# Minibinder design against a Bifidobacterium Immunity protein 35 domain-containing protein

Target sequence: MDIHEAIKLAEQVYPNMGVFGAAQNDVAWIFGLDFKTAENHPSEVGLPQIAVDKQDGSIHQLTPGTDAFWHYMTPDTEEVPLSSL

Starting binder: SMLTAAEKAVRDSVDDSVRKVEYMARALAAAGGHPKDSYLFKVYKSAFFELIRQFNELVAEKGGQIDPKLIEEAKREIAELAKEFMELVENN

Folding the sequences together gives this model.
């Protein structure tokens, strides 16, 4: 699936949030999420992170240090410019 | 091997952390060639601090069951990883 399809899936699950950071690798689209009107932004540490599996579109929360995080944050992960969104 | 279960757990935690720091270093080096590499630095910085927290919790939980010499060696290895990681983050 392409990045725009992955964003739509993410927005269905998190309708009040938008993508503030994006990355990809062979297995997933990786998104950092923030409130769409986040005037008083939460700490950059601990903001929601998700993977959208490229194979089946499943969504996985990427809590730092968990097995899901290390599974989807592969060594070849590359940042996607926000201008591409 | 004569390591207790607790000593093995600490040793395994250090080895896992070394592998994960090397992994993050490769990912950050690739990101350093991009105009907007700050997002991946934030992601991996958070993950690194969680590795340190997990190590400290393991030592707090099981440290009294472990040869003090092995604990100090493990702490030294983790401190060296932290120094290496912080240098990588600061040179982005």
């Amino acid at each position: 699936m392409d990045i725009h399809e992955a964003i739509k899936l993410a927005e269905q699950v998190y309708p009040n949030m938008g993508v503030f950071g994006a990355a990809q690798n062979d297995v997933a689209w990786i998104f950092g999420l923030d409130f769409k009107t986040a005037e008083n932004h939460p700490s950059e540490v601990g903001l929601p992170q998700i993977a959208v599996d490229k194979q089946d579109g499943s969504i996985h929360q990427l809590t730092p240090g968990t097995d899901a995080f290390w599974h989807y944050m592969t060594p070849d992960t590359e940042e996607v410019p926000l201008s591409s969104l | 091997s004569m390591l207790t279960a607790a000593e093995k757990a600490v040793r395994d935690s250090v080895d896992d952390s070394v592998r994960k720091v090397e992994y993050m270093a490769r990912a950050l080096a690739a990101a350093g060639g991009h105009p907007k590499d700050s997002y991946l630095f934030k992601v991996y910085k958070s993950a690194f601090f969680e590795l340190i927290r997990q190590f400290n919790e393991l030592v707090a939980e099981k440290g009294g069951q472990i040869d003090p010499k092995l604990i100090e060696e493990a702490k030294r290895e983790i401190a060296e990883l932290a120094k290496e990681f912080m240098e990588l983050v600061e040179n982005n």

All structures and binding effects here are computed rather than measured, and may be mistaken.

## Around the target's Phe69–Asp76 stretch

In round 1, predicted binding after the binder swap Ala30→Lys is tentatively unchanged. Ala30, in helix 1, has no lasting contact with the target, whereas the lysine hydrogen-bonds to the backbone of target Pro75 and forms a salt bridge with target Asp76. Losses elsewhere, including the salt bridge between binder Lys42 and target Glu44, may offset this. The starting binder remains the template, the design that receives the next swap.

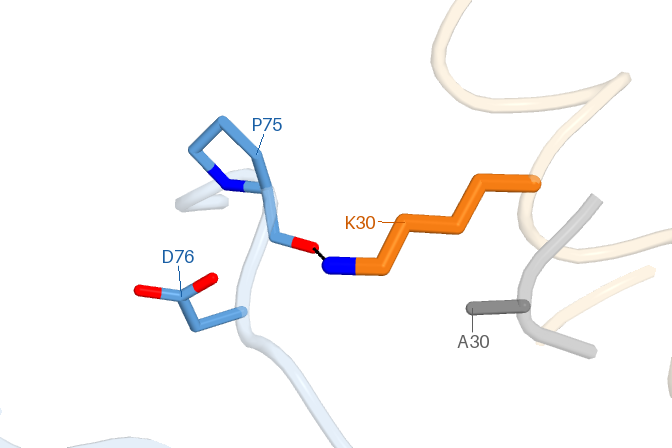
Ala30→Lys near target Pro75 and Asp76, with the old binder overlaid on the new pose, the old side chain gray, the new one orange and target residues blue. These views use one predicted model apiece and draw its polar contacts as dashes; the description keeps to bonds found in a majority of the models.

In round 2, the modelled interface after Lys20→Arg is plausibly as stable as before. Both side chains lie against target Trp70, and arginine adds a hydrogen bond to the backbone of target Gly65. Binder Lys42 again loses its salt bridge, and exchanging one long, positive side chain for another brings no net gain.

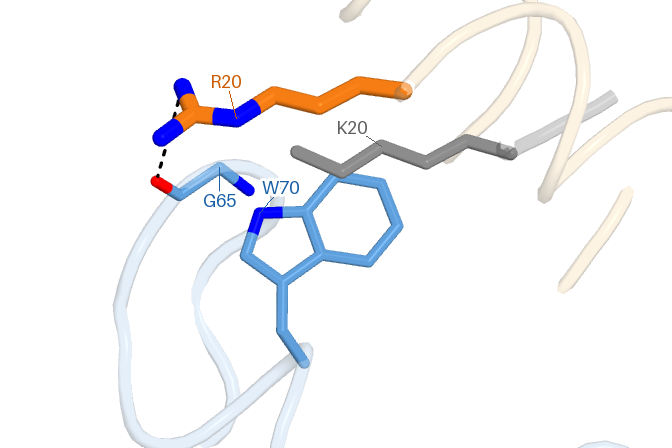
Lys20→Arg with target Gly65 and Trp70.

If round 3's Lys36→Met + Tyr44→Leu is tested, it is expected to come out behind the template. Binder Lys36 sits in a loop without a regular partner, while Tyr44, in helix 2, rests against target Phe69 and Met73. The variant cannot be placed reliably on the target. Losing the large aromatic ring is the likelier cause, but neither swap is tried alone.

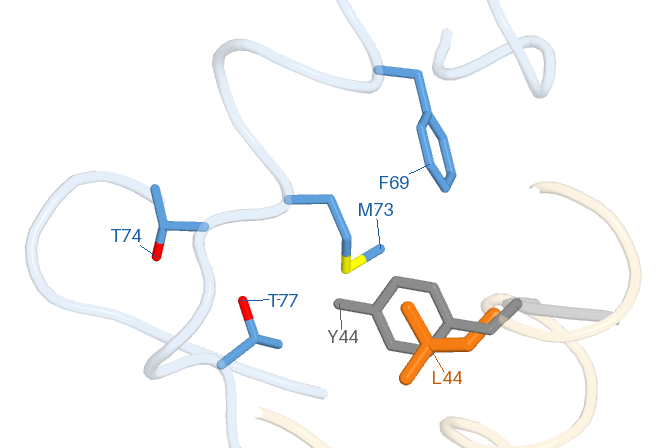
Tyr44→Leu with target Phe69, Met73, Thr74 and Thr77.

In round 4, binding after Tyr23→Trp is tentatively predicted to stay the same. The tyrosine, in helix 1, covers target Trp70, Met73, Thr74 and Pro75 and hydrogen-bonds to the backbone there. Tryptophan covers the same residues without those bonds, while binder Tyr39 picks up target Ala23 and Glu79. The hydrogen bonds therefore seem dispensable, and the template stays as it is.

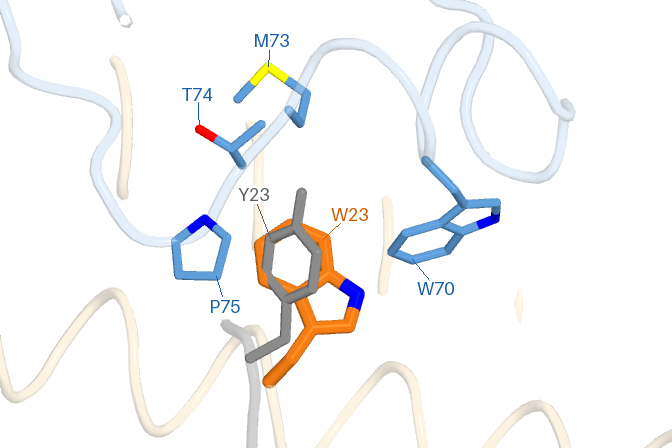
Tyr23→Trp with target Trp70, Met73, Thr74 and Pro75.

## Binder helix 2 and the preceding loop

In round 5, the interface after Leu40→Arg is predicted to be far less stable. Leu40, near the start of helix 2, nestles against target Thr77, Glu78 and Glu79, and with arginine no convincing bound arrangement emerges. The glutamates might seem to invite a positive charge, but the leucine probably fits against the nonpolar parts of this loop, where a longer, charged side chain is hard to accommodate. Leucine stays.

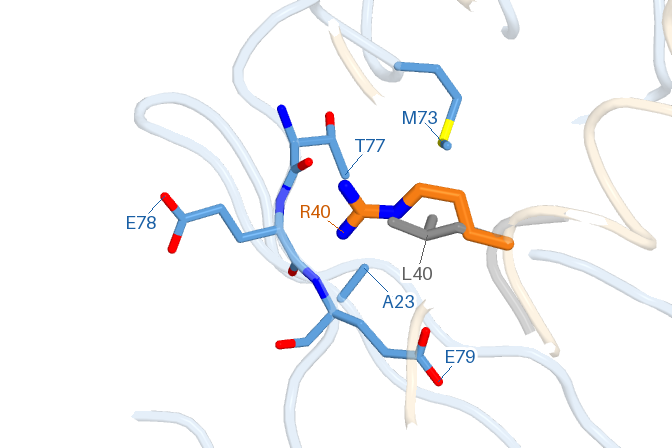
Leu40→Arg, overlaid on the earlier pose, with target Ala23, Met73, Thr77, Glu78 and Glu79.

Round 6's Gln54→Thr is expected to test level with the template. Gln54, further along helix 2, only grazes target Gly65, and the shorter threonine makes no consistent contact. So marginal a contact apparently costs little to lose. The swap is not kept.

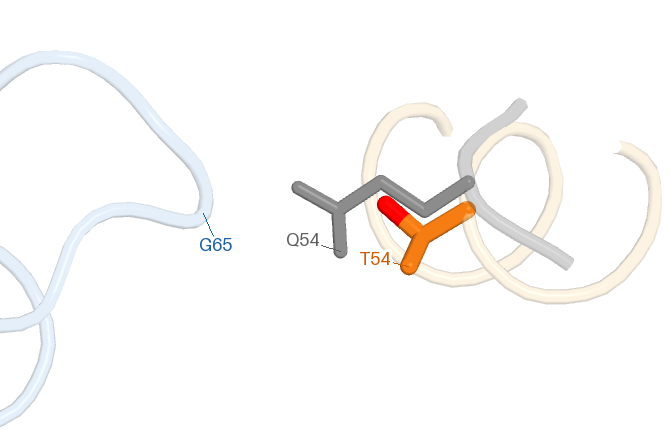
Gln54→Thr with target Gly65.

In round 7, predicted binding after Asp37→Tyr + Ser38→Tyr is sharply reduced. In the template these loop residues do little directly: Asp37 has no stable target contact and Ser38 just brushes target Glu79. Yet the variant's position on the target becomes uncertain. Bulky rings may crowd the interface or disturb the start of helix 2, where small polar residues often stabilize a helix, though the two effects and the two swaps cannot be separated.

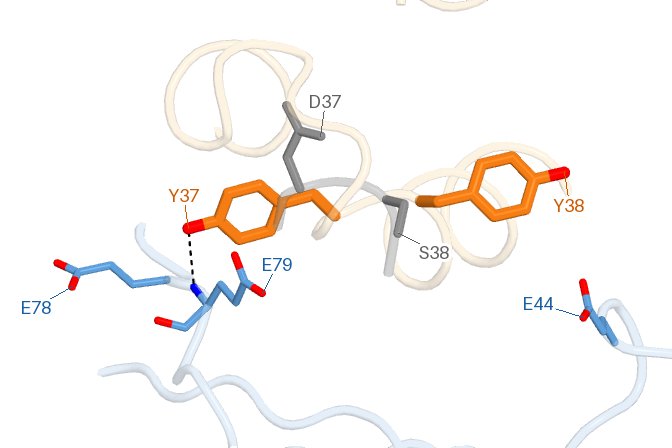
Asp37→Tyr + Ser38→Tyr with target Glu44, Glu78 and Glu79.

## Binder helix 1 and the target's Pro75

In round 8, the computed interface after Tyr23→Lys is plausibly as stable as the template's. Lysine gives up the tyrosine's backbone hydrogen bonds and broad packing, retaining only a light touch on target Pro75, while binder Tyr39 gains contact with target Glu79. Together with round 4, this suggests that position 23 contributes less than its contacts imply. The template keeps tyrosine.

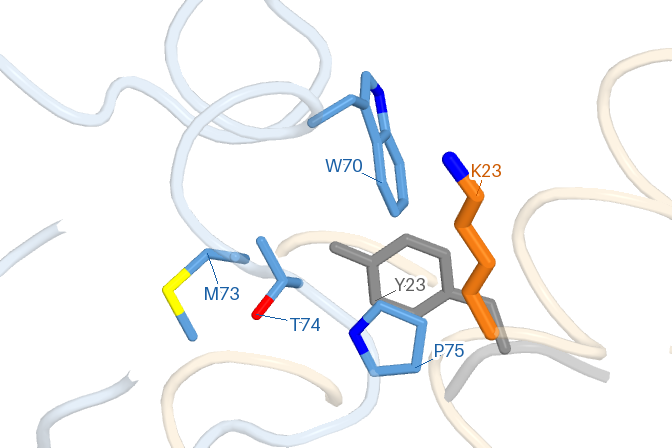
Tyr23→Lys with target Trp70, Met73, Thr74 and Pro75.

If round 9's Arg26→Glu is tested, it is predicted to finish even with the template. Arg26 skims target Pro75, and glutamate settles more closely against that ring. Reversing the charge has little effect, which suggests that this spot has no strong charge preference. The swap is set aside.

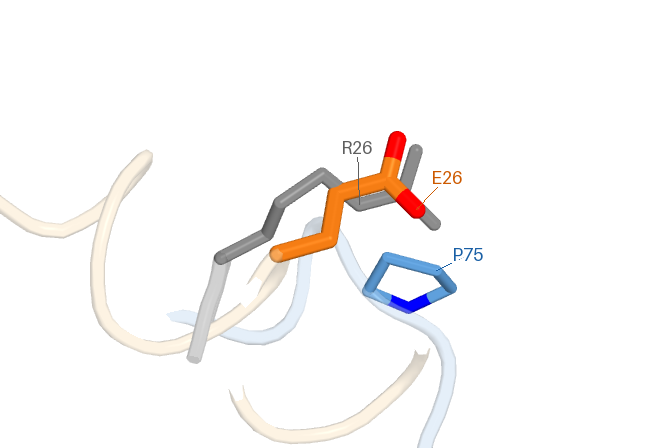
Arg26→Glu with target Pro75.

In round 10, predicted binding after Ala6→Arg is tentatively improved. Neither side chain, early in helix 1, holds a contact with the target. Elsewhere, binder Met24 gains target Phe69, and binder Ala47 and Leu51 gain target Pro64, while binder Tyr23, Lys42 and Val43 lose some packing. The contacts do not explain how so distant a swap helps. The Arg6 design becomes the template.

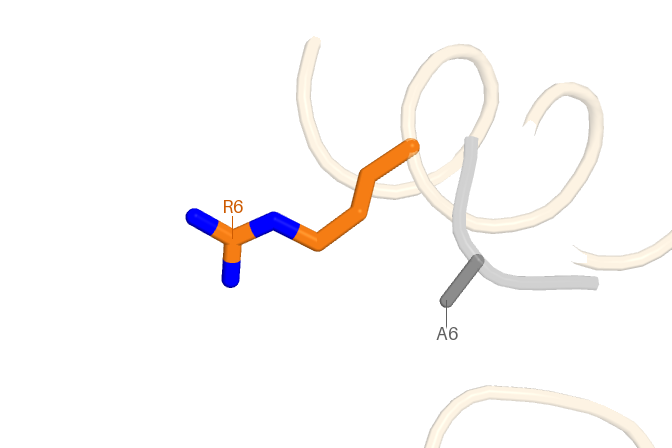
Ala6→Arg, with the old binder overlaid on the new pose and no target residue near enough to draw.

## The binder's Gly33–Tyr44 segment

In round 11, the modelled interface after Tyr39→Asp + Leu40→Tyr is far less stable. In the template, Tyr39 lies across target Phe20, Gly21, Ala22, Gly32 and Gln49, hydrogen-bonding to Gln49 and the Gly32 backbone. Binder Leu40 meets target Thr77 through Glu79, and the backbones of both binder residues bond to Glu79. The variant has no dependable placement. Aspartate probably cannot cover the strand surface that the ring does, and tyrosine may be too large at position 40, but either swap could be responsible.

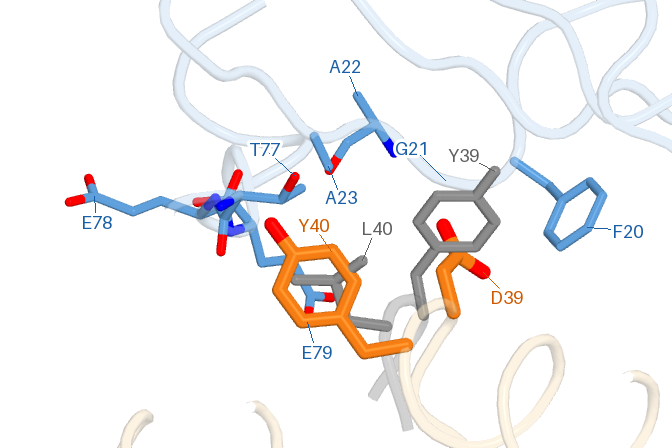
Tyr39→Asp + Leu40→Tyr, overlaid on the earlier pose, with target Phe20 through Ala23 and Thr77 through Glu79.

Round 12's Gly33→Glu is expected to come out level with the template. This loop position makes no persistent target contact with either residue, and the rest of the interface is undisturbed. The added charge presumably faces solvent. Glycine is retained.

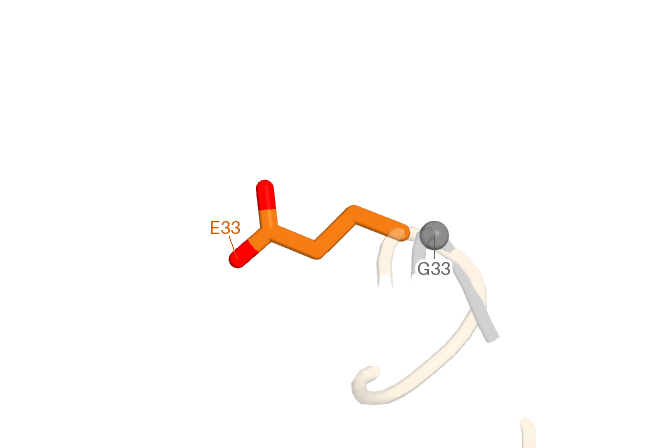
Gly33→Glu, with no target residue close enough to show.

In round 13, computed binding after Tyr39→Gln + Tyr44→Arg is greatly reduced. The swaps remove one ring from the target's strand surface around Gly21, Ala22 and Gly32, and another from target Met73, leaving no well-defined complex. Both replacements can form hydrogen bonds, so the missing ingredient may be flat, nonpolar surface. This agrees with rounds 3 and 11 without isolating either tyrosine.

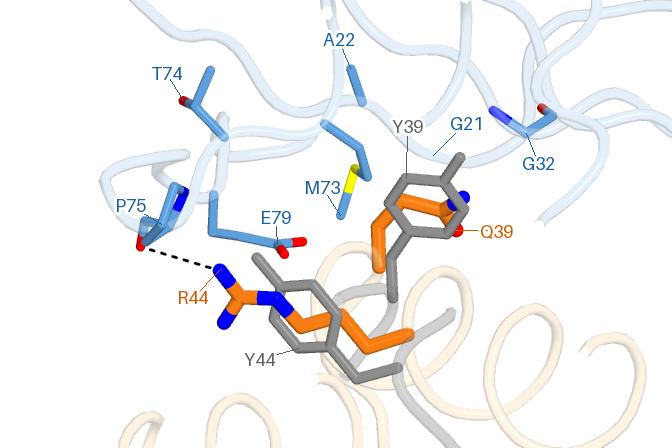
Tyr39→Gln + Tyr44→Arg with target residues including Gly21, Ala22, Gly32 and Met73.

## The target's Pro64–Trp70 patch

In round 14, the predicted interface after Lys20→Leu is plausibly more stable. Lysine meets only target Trp70, whereas leucine also reaches target Phe69. Binder Asp16 and Arg19 close in on Trp70 too, although binder Met24 and Leu51 lose their contacts with this aromatic pair. Since arginine made no difference here, a branched, uncharged side chain probably suits these rings better than a long, charged one. Leu20 joins Arg6 in the template.

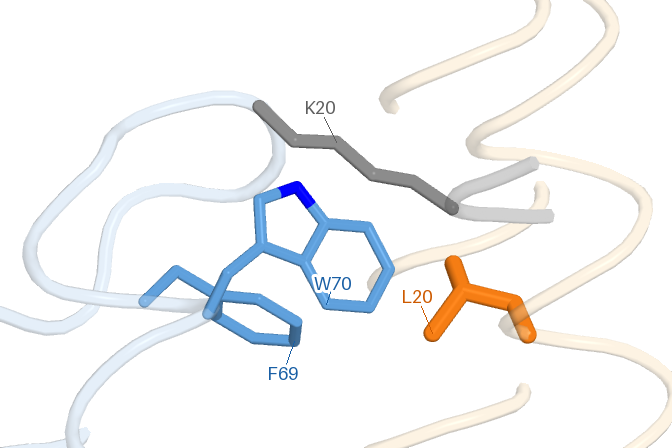
Lys20→Leu with target Phe69 and Trp70, the old binder overlaid on the new pose.

If round 15's Val10→Ile is tested, it is expected to fall behind the template. Neither residue engages the target, but binder Tyr23 loses its hold on target Met73, as does binder Arg26 on target Pro75. The extra carbon may nudge helix 1 within the binder's fold, though the contacts do not establish this. Valine stays.

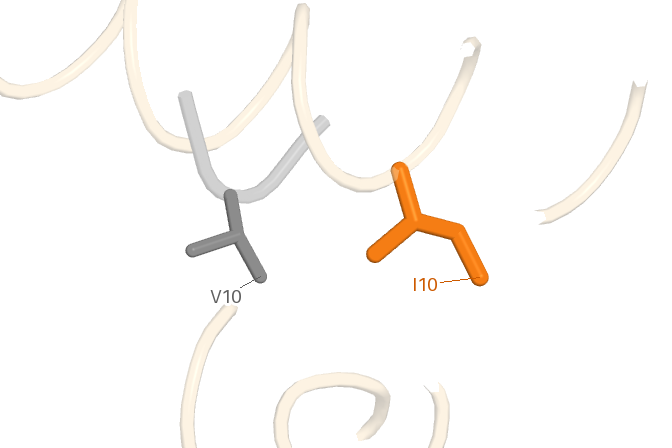
Val10→Ile, with the old binder overlaid on the new pose and no target residue within drawing range.

In round 16, binding after Leu51→Ile + Lys69→Glu is tentatively predicted to improve. Binder position 51, in helix 2, leans on target Pro64 before and after, and binder position 69, in helix 3, has no regular target contact in either form. Binder Tyr23 loses target Met73, and binder Tyr39 loses its packing against target Glu79. These contacts do not account for the gain, and neither swap can be credited alone. Both are carried forward.

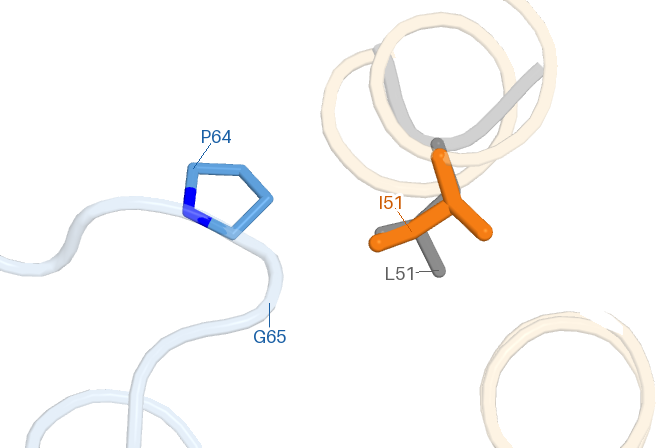
Leu51→Ile with target Pro64 and Gly65.

## The whole interface

The best design carries Ala6→Arg + Lys20→Leu + Leu51→Ile + Lys69→Glu. It is predicted to bind far better than the starting binder, and its interface is modelled with confidence.

Final binder: SMLTAREKAVRDSVDDSVRLVEYMARALAAAGGHPKDSYLFKVYKSAFFEIIRQFNELVAEKGGQIDPELIEEAKREIAELAKEFMELVENN

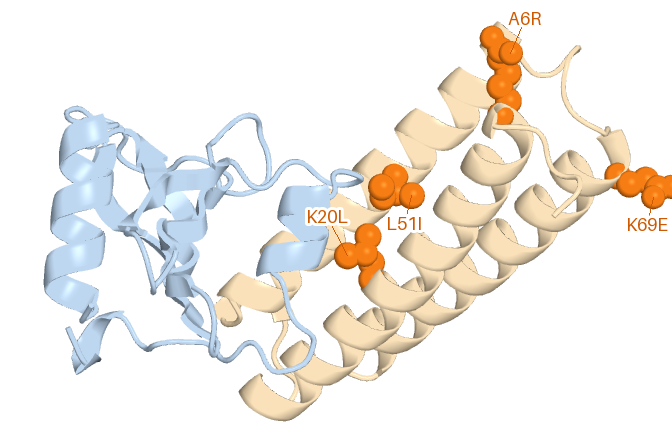
The final complex, with the target pale blue, the binder pale orange and side chains that differ from the start shown as orange spheres.

The predictions favor an aromatic and nonpolar core on binder helix 2. Tyr39 covers the target's strands at Gly21, Ala22 and Gly32 and hydrogen-bonds to target Gln49 and the Gly32 backbone. Binder Leu40 fits against target Ala23 and Thr77 through Glu79, and binder Tyr44 meets target Met73. The evidence is most direct for Leu40, since these tyrosines change only in paired swaps.

On helix 1, the favored residue at binder position 20 is a nonpolar one such as leucine, facing target Phe69 and Trp70, with binder Asp16 and Arg19 flanking the tryptophan. Binder Ala47, Glu50, Ile51 and Gln54 extend the interface over target Pro64. Binder Arg6 and the Ile51 and Glu69 pair are also favored, for reasons the contacts leave open, while positions 23, 26, 30, 33 and 54 tolerate the swaps tried.

The predictions argue against arginine at binder position 40, swaps that strip the rings from positions 39 and 44, bulky residues at 37 and 38 together, and enlarging Val10 to isoleucine. Added polar contacts at the rim bring no predicted gain, so preserving the nonpolar fit comes first.